The target was a bacterial DUF2283 domain-containing protein.

Target sequence: MKLEYDAEADAAYIRLSDKLSHQTEEESDVCIVDYDEKGHVVAIELLSVFGFAGTSLYALVQKGLLSSENAESLLRELRNALVTA

Starting minibinder sequence: NKKKKLKKGETEKEQQRRERKEKNREINKKLREKNKEAGLEAMVRAYIKNAKMSLEEVLDMFLEIVKKNLGMSEEDAKAFLEREYAEVKKEQQ

Modelled complex:
């Protein structure tokens, strides 16, 4: 799992897998998700982290697309990025 | 808004991500400055509600973010987070 945060743009890119992206969906106005051929999440793009990262990631948890453990881990990494930015 | 072709060595996905970041850079900067408190409230509430965080864990995770982003003292940042925690727990009753 790799996370990039761009503080000037307030955008994050999260790669969960090295598999090829088969399909990309705009899951919300602030969340774009790449899926493999089997429908598993391979990447998540958060277009506005400030205020929306938790809502976006936990929406994916509710859909069964992301584990709550992974969402919590990602939010911890985003917190660390926000503090050092 | 100019749309650009791929830069040398860049995948189509990478180009699309870069273009979205460039397009949204100023918009998100303004939103973050204008709505800092509301945005942090939403983040904290989602954590409390969905990640099953205790108050201690919420303070540990968000105290420095609140201090830095809202320019609050440690005392005021704690009060902010304690209020949000209490409000979410009240709503869950």
């Amino acid at each position: 799992m790799k996370l990039e945060y761009d503080a000037e743009a307030d955008a994050a890119y999260i790669r969960l897998s090295d598999k090829l992206s088969h399909q990309t969906e705009e899951e919300s106005d602030v969340c774009i998700v790449d899926y493999d051929e089997k429908g598993h999440v391979v990447a998540i793009e958060l277009l506005s982290v400030f205020g929306f990262a938790g809502t976006s990631l936990y929406a994916l948890v509710q859909k069964g697309l992301l584990s709550s453990e992974n969402a919590e881990s990602l939010l911890r990494e985003l917190r660390n990025a926000l503090v050092t930015a | 808004n100019k749309k650009k072709k791929l830069k040398k060595g860049e995948t189509e996905k990478e180009q699309q991500r870069r273009e979205r970041k460039e397009k949204n850079r100023e918009i998100n900067k303004k939103l973050r400055e204008k709505n800092k408190e509301a945005g942090l409230e939403a983040m904290v509430r989602a954590y409390i509600k969905n990640a099953k965080m205790s108050l201690e864990e919420v303070l540990d995770m968000f105290l420095e973010i609140v201090k830095k982003n809202l320019g609050m003292s440690e005392e005021d940042a704690k009060a902010f987070l304690e209020r949000e925690y209490a409000e979410v727990k009240k709503e869950q009753q």

All structures and effects described here were predicted rather than measured, and may not reflect real binding.

The first variant changed binder asparagine 28 to arginine and lysine 36 to asparagine. Asn28 had hydrogen-bonded to the target backbone at Ala9 and Leu47, and Lys36 had rested against target Phe50. The predicted effect on binding was detrimental. No reliable binding arrangement emerged, but arginine may have been too long for those backbone bonds.

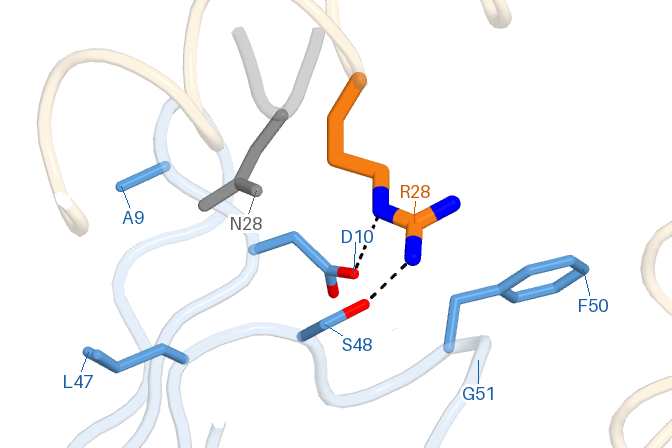
Asparagine 28 to arginine near target Ala9, Leu47 and Phe50, with the old side chain gray, the new one orange and target residues blue. The close-ups each come from a single predicted structure, whose polar contacts are dashed; the description keeps to bonds found in a majority of the models.

Next came binder arginine 17 to alanine and arginine 25 to tryptophan. Arg17 had lain against target Tyr13 and Glu45, while Arg25 formed salt bridges with Asp6 and Glu8. The pair weakened predicted binding. The binder's placement became uncertain, perhaps because it had lost positive charge opposite an acidic surface.

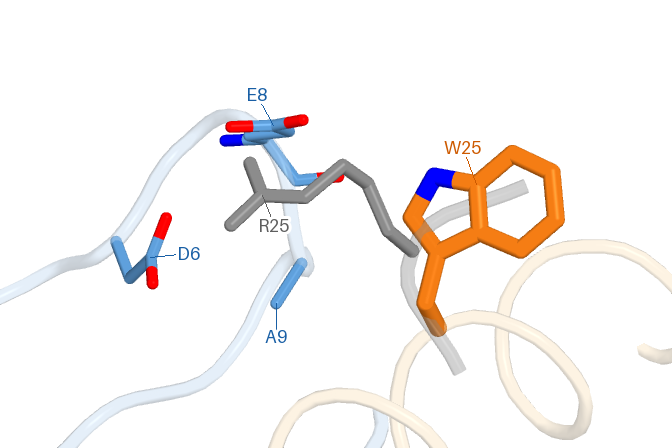
Arginine 25 to tryptophan near target Asp6, Glu8 and Ala9.

Binder arginine 17 to glutamate was combined with asparagine 35 to histidine and methionine 53 to leucine. Besides Arg17's contacts, only a glancing one from Asn35 to target Phe50 was involved. Computed binding seemed weaker than for the current lead, still the starting design. The complex was poorly defined, though repulsion from target Glu45 was plausible.

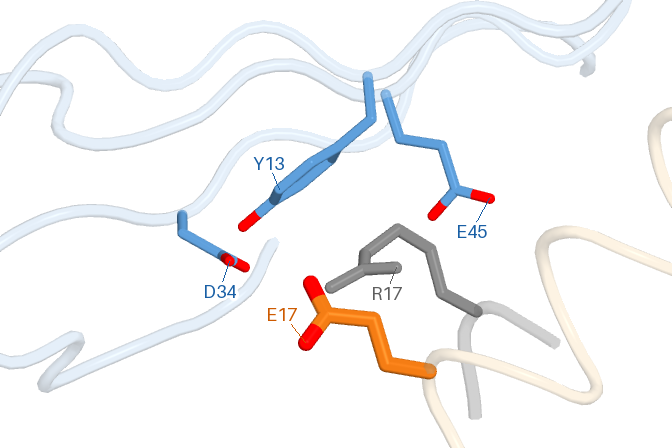
Arginine 17 to glutamate, overlaid on the lead's pose, near target Tyr13, Asp34 and Glu45.

Another variant changed binder lysine 36 to arginine and glycine 39 to alanine. Both old residues faced target Phe50, with Gly39 just grazing it and Gly51. The modelled effect was unfavorable. No dependable pose showed why such modest changes mattered.

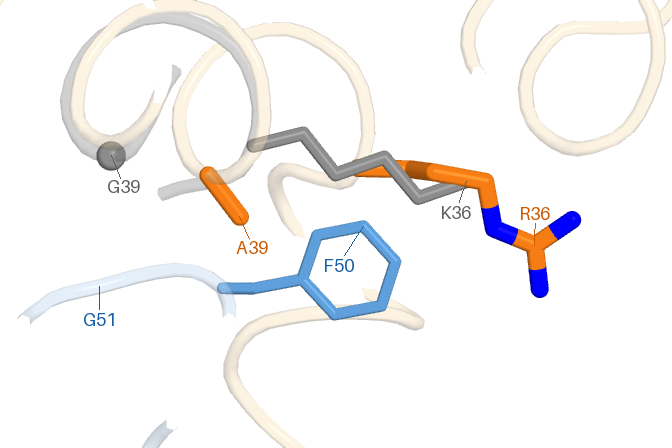
Glycine 39 to alanine and lysine 36 to arginine near target Phe50 and Gly51.

Binder glycine 39 to alanine was then paired with leucine 40 to lysine, replacing another neighbor of target Phe50. These substitutions reduced predicted binding. The geometry was unresolved, but a methyl group might have crowded the target loop, or a charge might have suited its aromatic ring poorly.

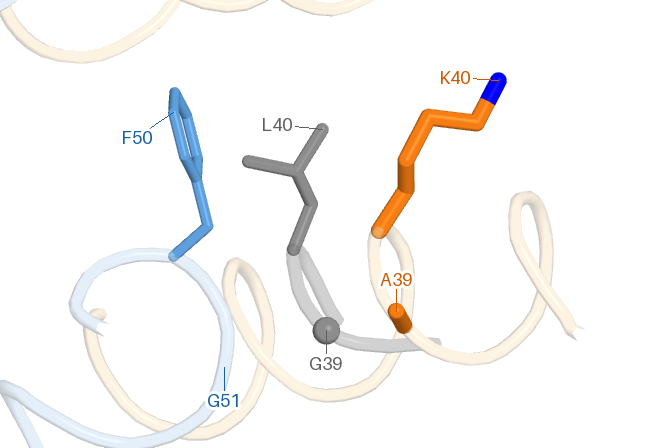
Glycine 39 to alanine and leucine 40 to lysine near target Phe50 and Gly51.

Binder methionine 43 to glutamine accompanied tyrosine 47 to phenylalanine. Met43 had touched target Gly51, and Tyr47 had contacted Leu75 and hydrogen-bonded to the Glu72 backbone. Expected binding strength fell below the lead's. The binder found no clear position, possibly because polar glutamine replaced methionine poorly.

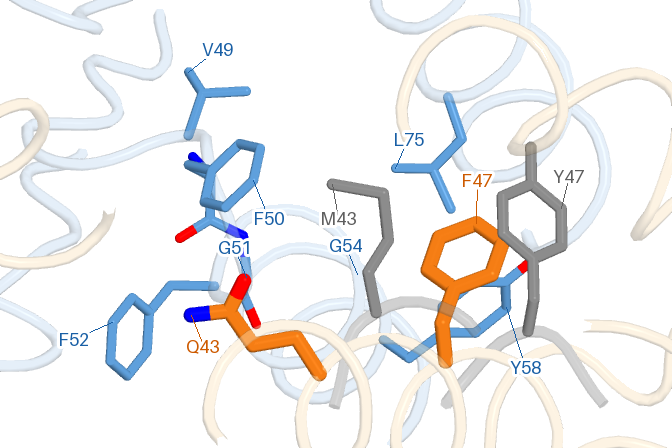
Tyrosine 47 to phenylalanine and methionine 43 to glutamine, overlaid on the lead's pose, near target Gly51, Tyr58 and Leu75.

The next variant combined binder arginine 17 to tyrosine, leucine 40 to lysine and asparagine 50 to alanine. The old residues had met target Tyr13 and Glu45, Phe50, and Tyr58, respectively. The computed effect was detrimental. Without a trustworthy structure, the loss could not be traced to any one change.

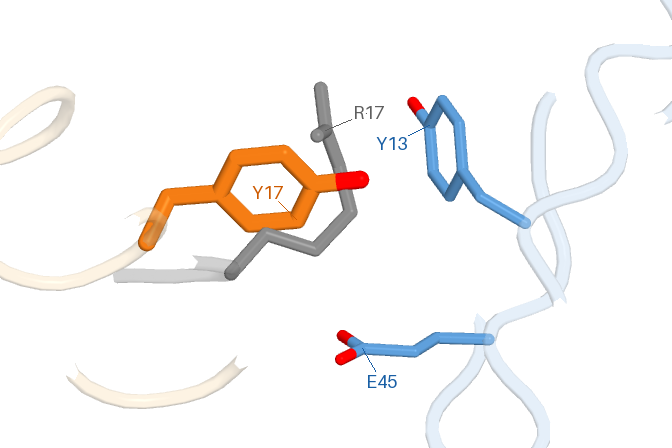
Arginine 17 to tyrosine, overlaid on the lead's pose, near target Tyr13 and Glu45.

Binder arginine 25 to aspartate was tested with lysine 68 to tryptophan. Arg25 had paired with target Asp6 and Glu8, while Lys68 touched Val83 and hydrogen-bonded to the backbone there and at Ala85. The combination weakened modelled binding. Docking was uncertain, but an acid facing acids, or tryptophan's bulk, could have been responsible.

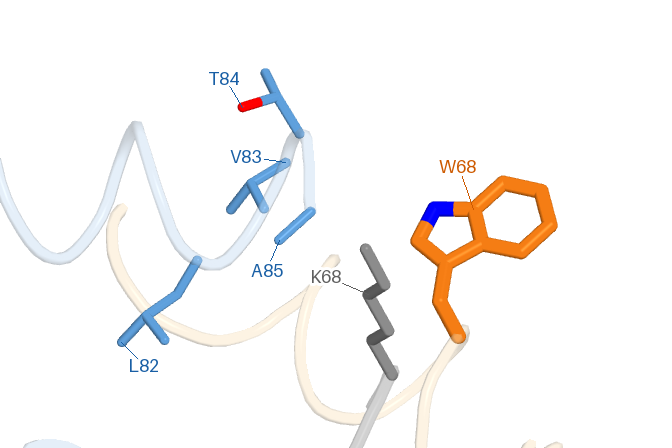
Lysine 68 to tryptophan near target Leu82, Val83 and Ala85.

Binder lysine 13 to isoleucine and arginine 20 to leucine followed. Lys13 had bonded to target Thr24 and Asp34, and Arg20 had lain across Ile32 and Leu47 while pairing with Glu45. Predicted binding appeared weaker than the lead's. No convincing complex formed, and neither hydrocarbon side chain could have preserved the salt bridges.

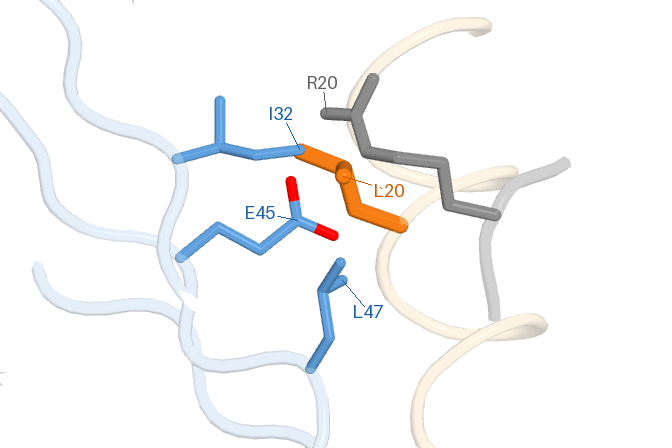
Arginine 20 to leucine, overlaid on the lead's pose, near target Ile32, Glu45 and Leu47.

Another variant changed binder alanine 51 to glycine and asparagine 69 to isoleucine. The old residues had touched target Tyr58 and Phe50, respectively. The predicted effect was strongly favorable, and this became the current lead. Gly51 made no lasting contact, whereas Ile69 reached both Phe50 and Leu82, and binder Met43 also met Phe50. Replacing an amide with a hydrophobic group probably suited this nonpolar patch, although neither substitution was tested alone.

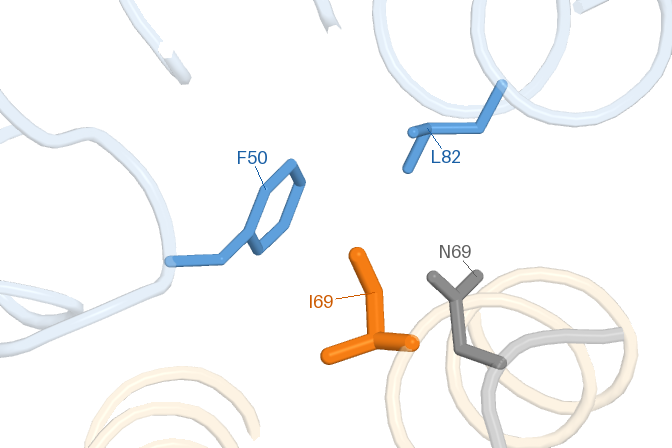
Asparagine 69 to isoleucine near target Phe50 and Leu82.

On this background came binder lysine 21 to glutamate and asparagine 50 to tyrosine. Lys21 had formed a salt bridge with target Asp6 and touched Ala9 and Ala11, while Asn50 adjoined Tyr58. The pair weakened predicted binding. Tyr50 added a backbone hydrogen bond with Tyr58, but Glu21 sat near target Glu45, and binder Lys13 lost its bridge to Asp34. Charge repulsion probably contributed.

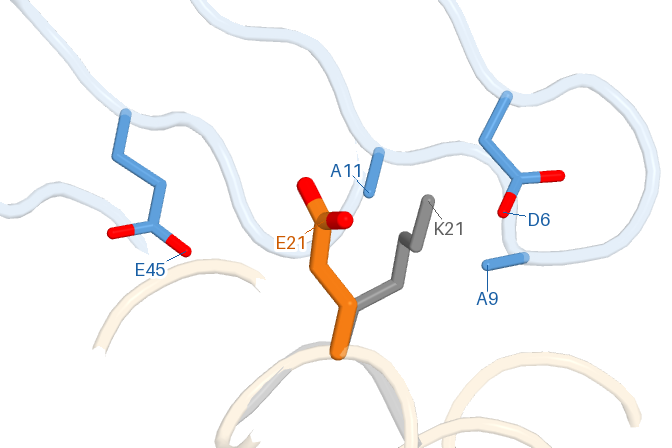
Lysine 21 to glutamate near target Asp6, Ala11 and Glu45.

Binder asparagine 24 to tyrosine was paired with arginine 25 to glycine. Asn24 had only brushed target Leu47, and Arg25 had paired with Glu8. Computed binding seemed stronger than for the lead, so both substitutions were kept. Tyr24 settled against Leu47, while Gly25 made no consistent contact. The salt bridge was therefore dispensable here, perhaps offset by the aromatic ring covering a hydrophobic residue.

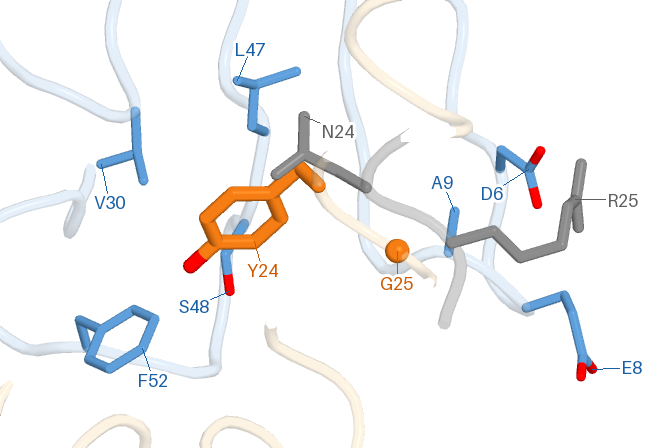
Asparagine 24 to tyrosine and arginine 25 to glycine near target Glu8, Val30 and Leu47.

Next were binder lysine 21 to tyrosine and glycine 39 to leucine. Lys21 had still paired with target Asp6, and Gly39 had skimmed the stretch from Phe50 to Ala53. The modelled effect was strongly detrimental. Tyr21 hydrogen-bonded to the target backbone at Ala12 and Tyr13, and Leu39 touched Gly51, but the salt bridge vanished and the binder shifted. Its Met43 lost target Val49 and Ser56, suggesting that added bulk had disturbed the fit.

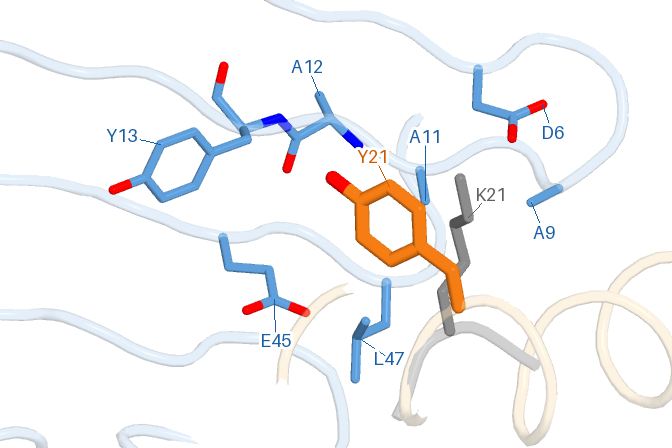
Lysine 21 to tyrosine near target Asp6, Ala12, Tyr13 and Glu45.

Binder methionine 43 to alanine was combined with lysine 68 to leucine. Met43 had contacted target Val49, Phe50 and Ser56, and Lys68 had touched Leu82. These changes greatly weakened predicted binding. Leu68 reached Leu82 and Val83, but Ala43 no longer engaged the target, probably leaving a gap that methionine had filled.

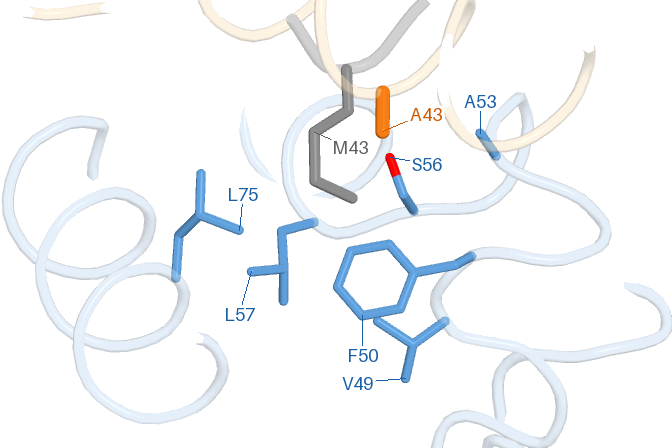
Methionine 43 to alanine near target Val49, Phe50 and Ser56.

Another variant combined binder glycine 25 to lysine, asparagine 35 to glutamine and tyrosine 47 to phenylalanine. Gly25 had lacked a partner, Asn35 had grazed target Gly51 and Phe52, and Tyr47 had contacted Tyr58 and Leu75. Expected binding strength exceeded the lead's, and all three were carried forward. Lys25 restored the bridge to Glu8, Gln35 made no stable contact, and Phe47 nestled among Leu57, Ala71, Glu72 and Leu75. Both the charge pair and the hydroxyl-free ring may have helped. Phe47 had fared worse alongside Gln43, so its value may have depended on its surroundings.

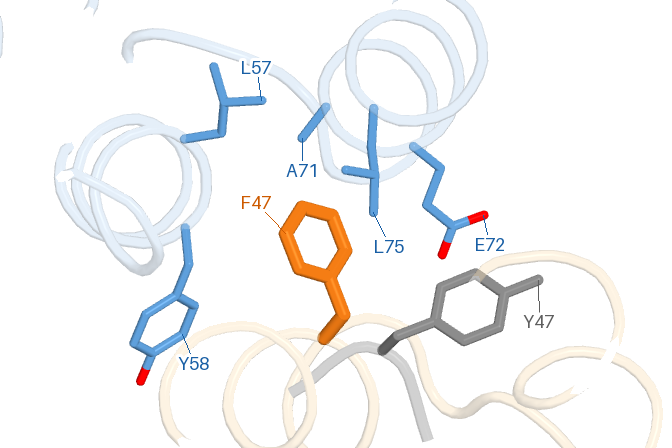
Tyrosine 47 to phenylalanine near target Leu57, Ala71, Glu72 and Leu75.

Binder alanine 46 to aspartate, asparagine 50 to tyrosine and methionine 61 to leucine came next. Ala46 and Asn50 had touched target Tyr58, and Met61 had contacted Leu75 and Arg76. The predicted effect was roughly neutral, and the lead was retained. Asp46 hydrogen-bonded to target Ser56, Tyr50 added Gln62 and a backbone bond with Tyr58, and Leu61 kept methionine's partners. Binder Met43 lost Gly54 and Leu75, possibly canceling these gains.

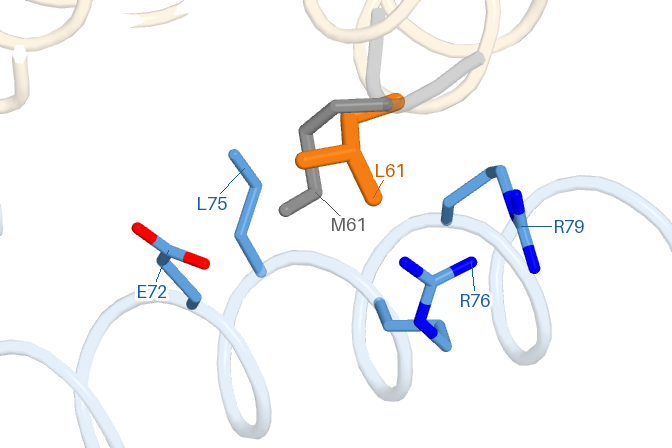
Methionine 61 to leucine near target Leu75 and Arg76.

Binder arginine 17 to asparagine was paired with asparagine 50 to tyrosine. Arg17 had lain against target Tyr13 and Glu45, and Asn50 against Tyr58. The pair weakened computed binding. Tyr50 again bonded with Tyr58, but Asn17 touched only Ile32, and binder Lys13 lost its bonds to Ser21, Thr24 and Asp34. Since Tyr50 had appeared in a neutral variant, losing arginine was the likelier cause.

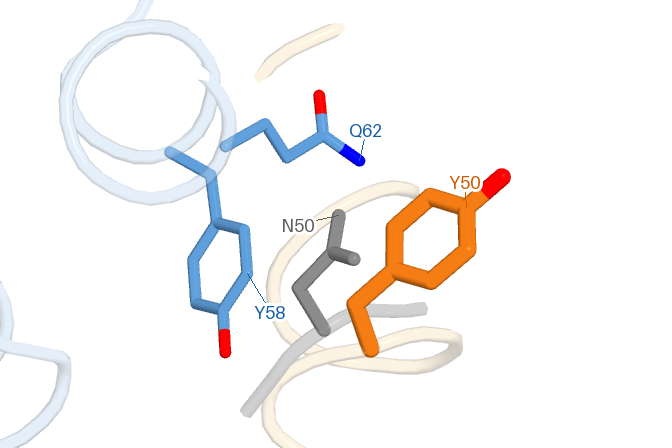
Asparagine 50 to tyrosine near target Tyr58 and Gln62.

The best design carried Tyr24, Lys25, Gln35, Phe47, Gly51 and Ile69. It had a confidently modelled interface and was predicted to bind far better than the starting design.

Final sequence: NKKKKLKKGETEKEQQRRERKEKYKEINKKLREKQKEAGLEAMVRAFIKNGKMSLEEVLDMFLEIVKKILGMSEEDAKAFLEREYAEVKKEQQ

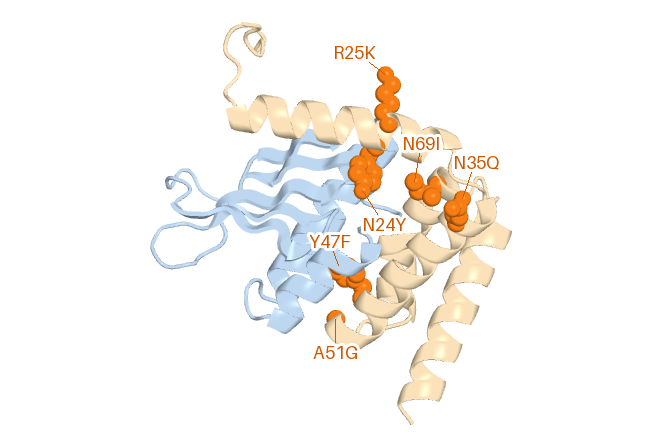
The final complex, with the target pale blue, the binder pale orange and side chains differing from the start as orange spheres.

Overall, the predictions favored long, positively charged side chains on the binder's first helix. Lys13, Arg20, Lys21 and Lys25 paired with target Asp34, Glu45, Asp6 and Glu8, respectively, and Arg17 lay across Tyr13 and Glu45. Beside them, aromatic Tyr24 covered target Val30 and Leu47.

On the other two helices, the predictions favored hydrophobic side chains: Met43 against target Phe50 and Leu75, Phe47 between Leu57 and Leu75, and Ile65 and Ile69 against Phe50 and Leu82.

They disfavored variants that placed acids at binder positions 17, 21 or 25, replaced Arg17, enlarged Gly39, or made position 43 small or polar. Extra contacts around target Tyr58 brought no clear predicted gain. Because substitutions were always combined, these preferences for individual positions remained inferences.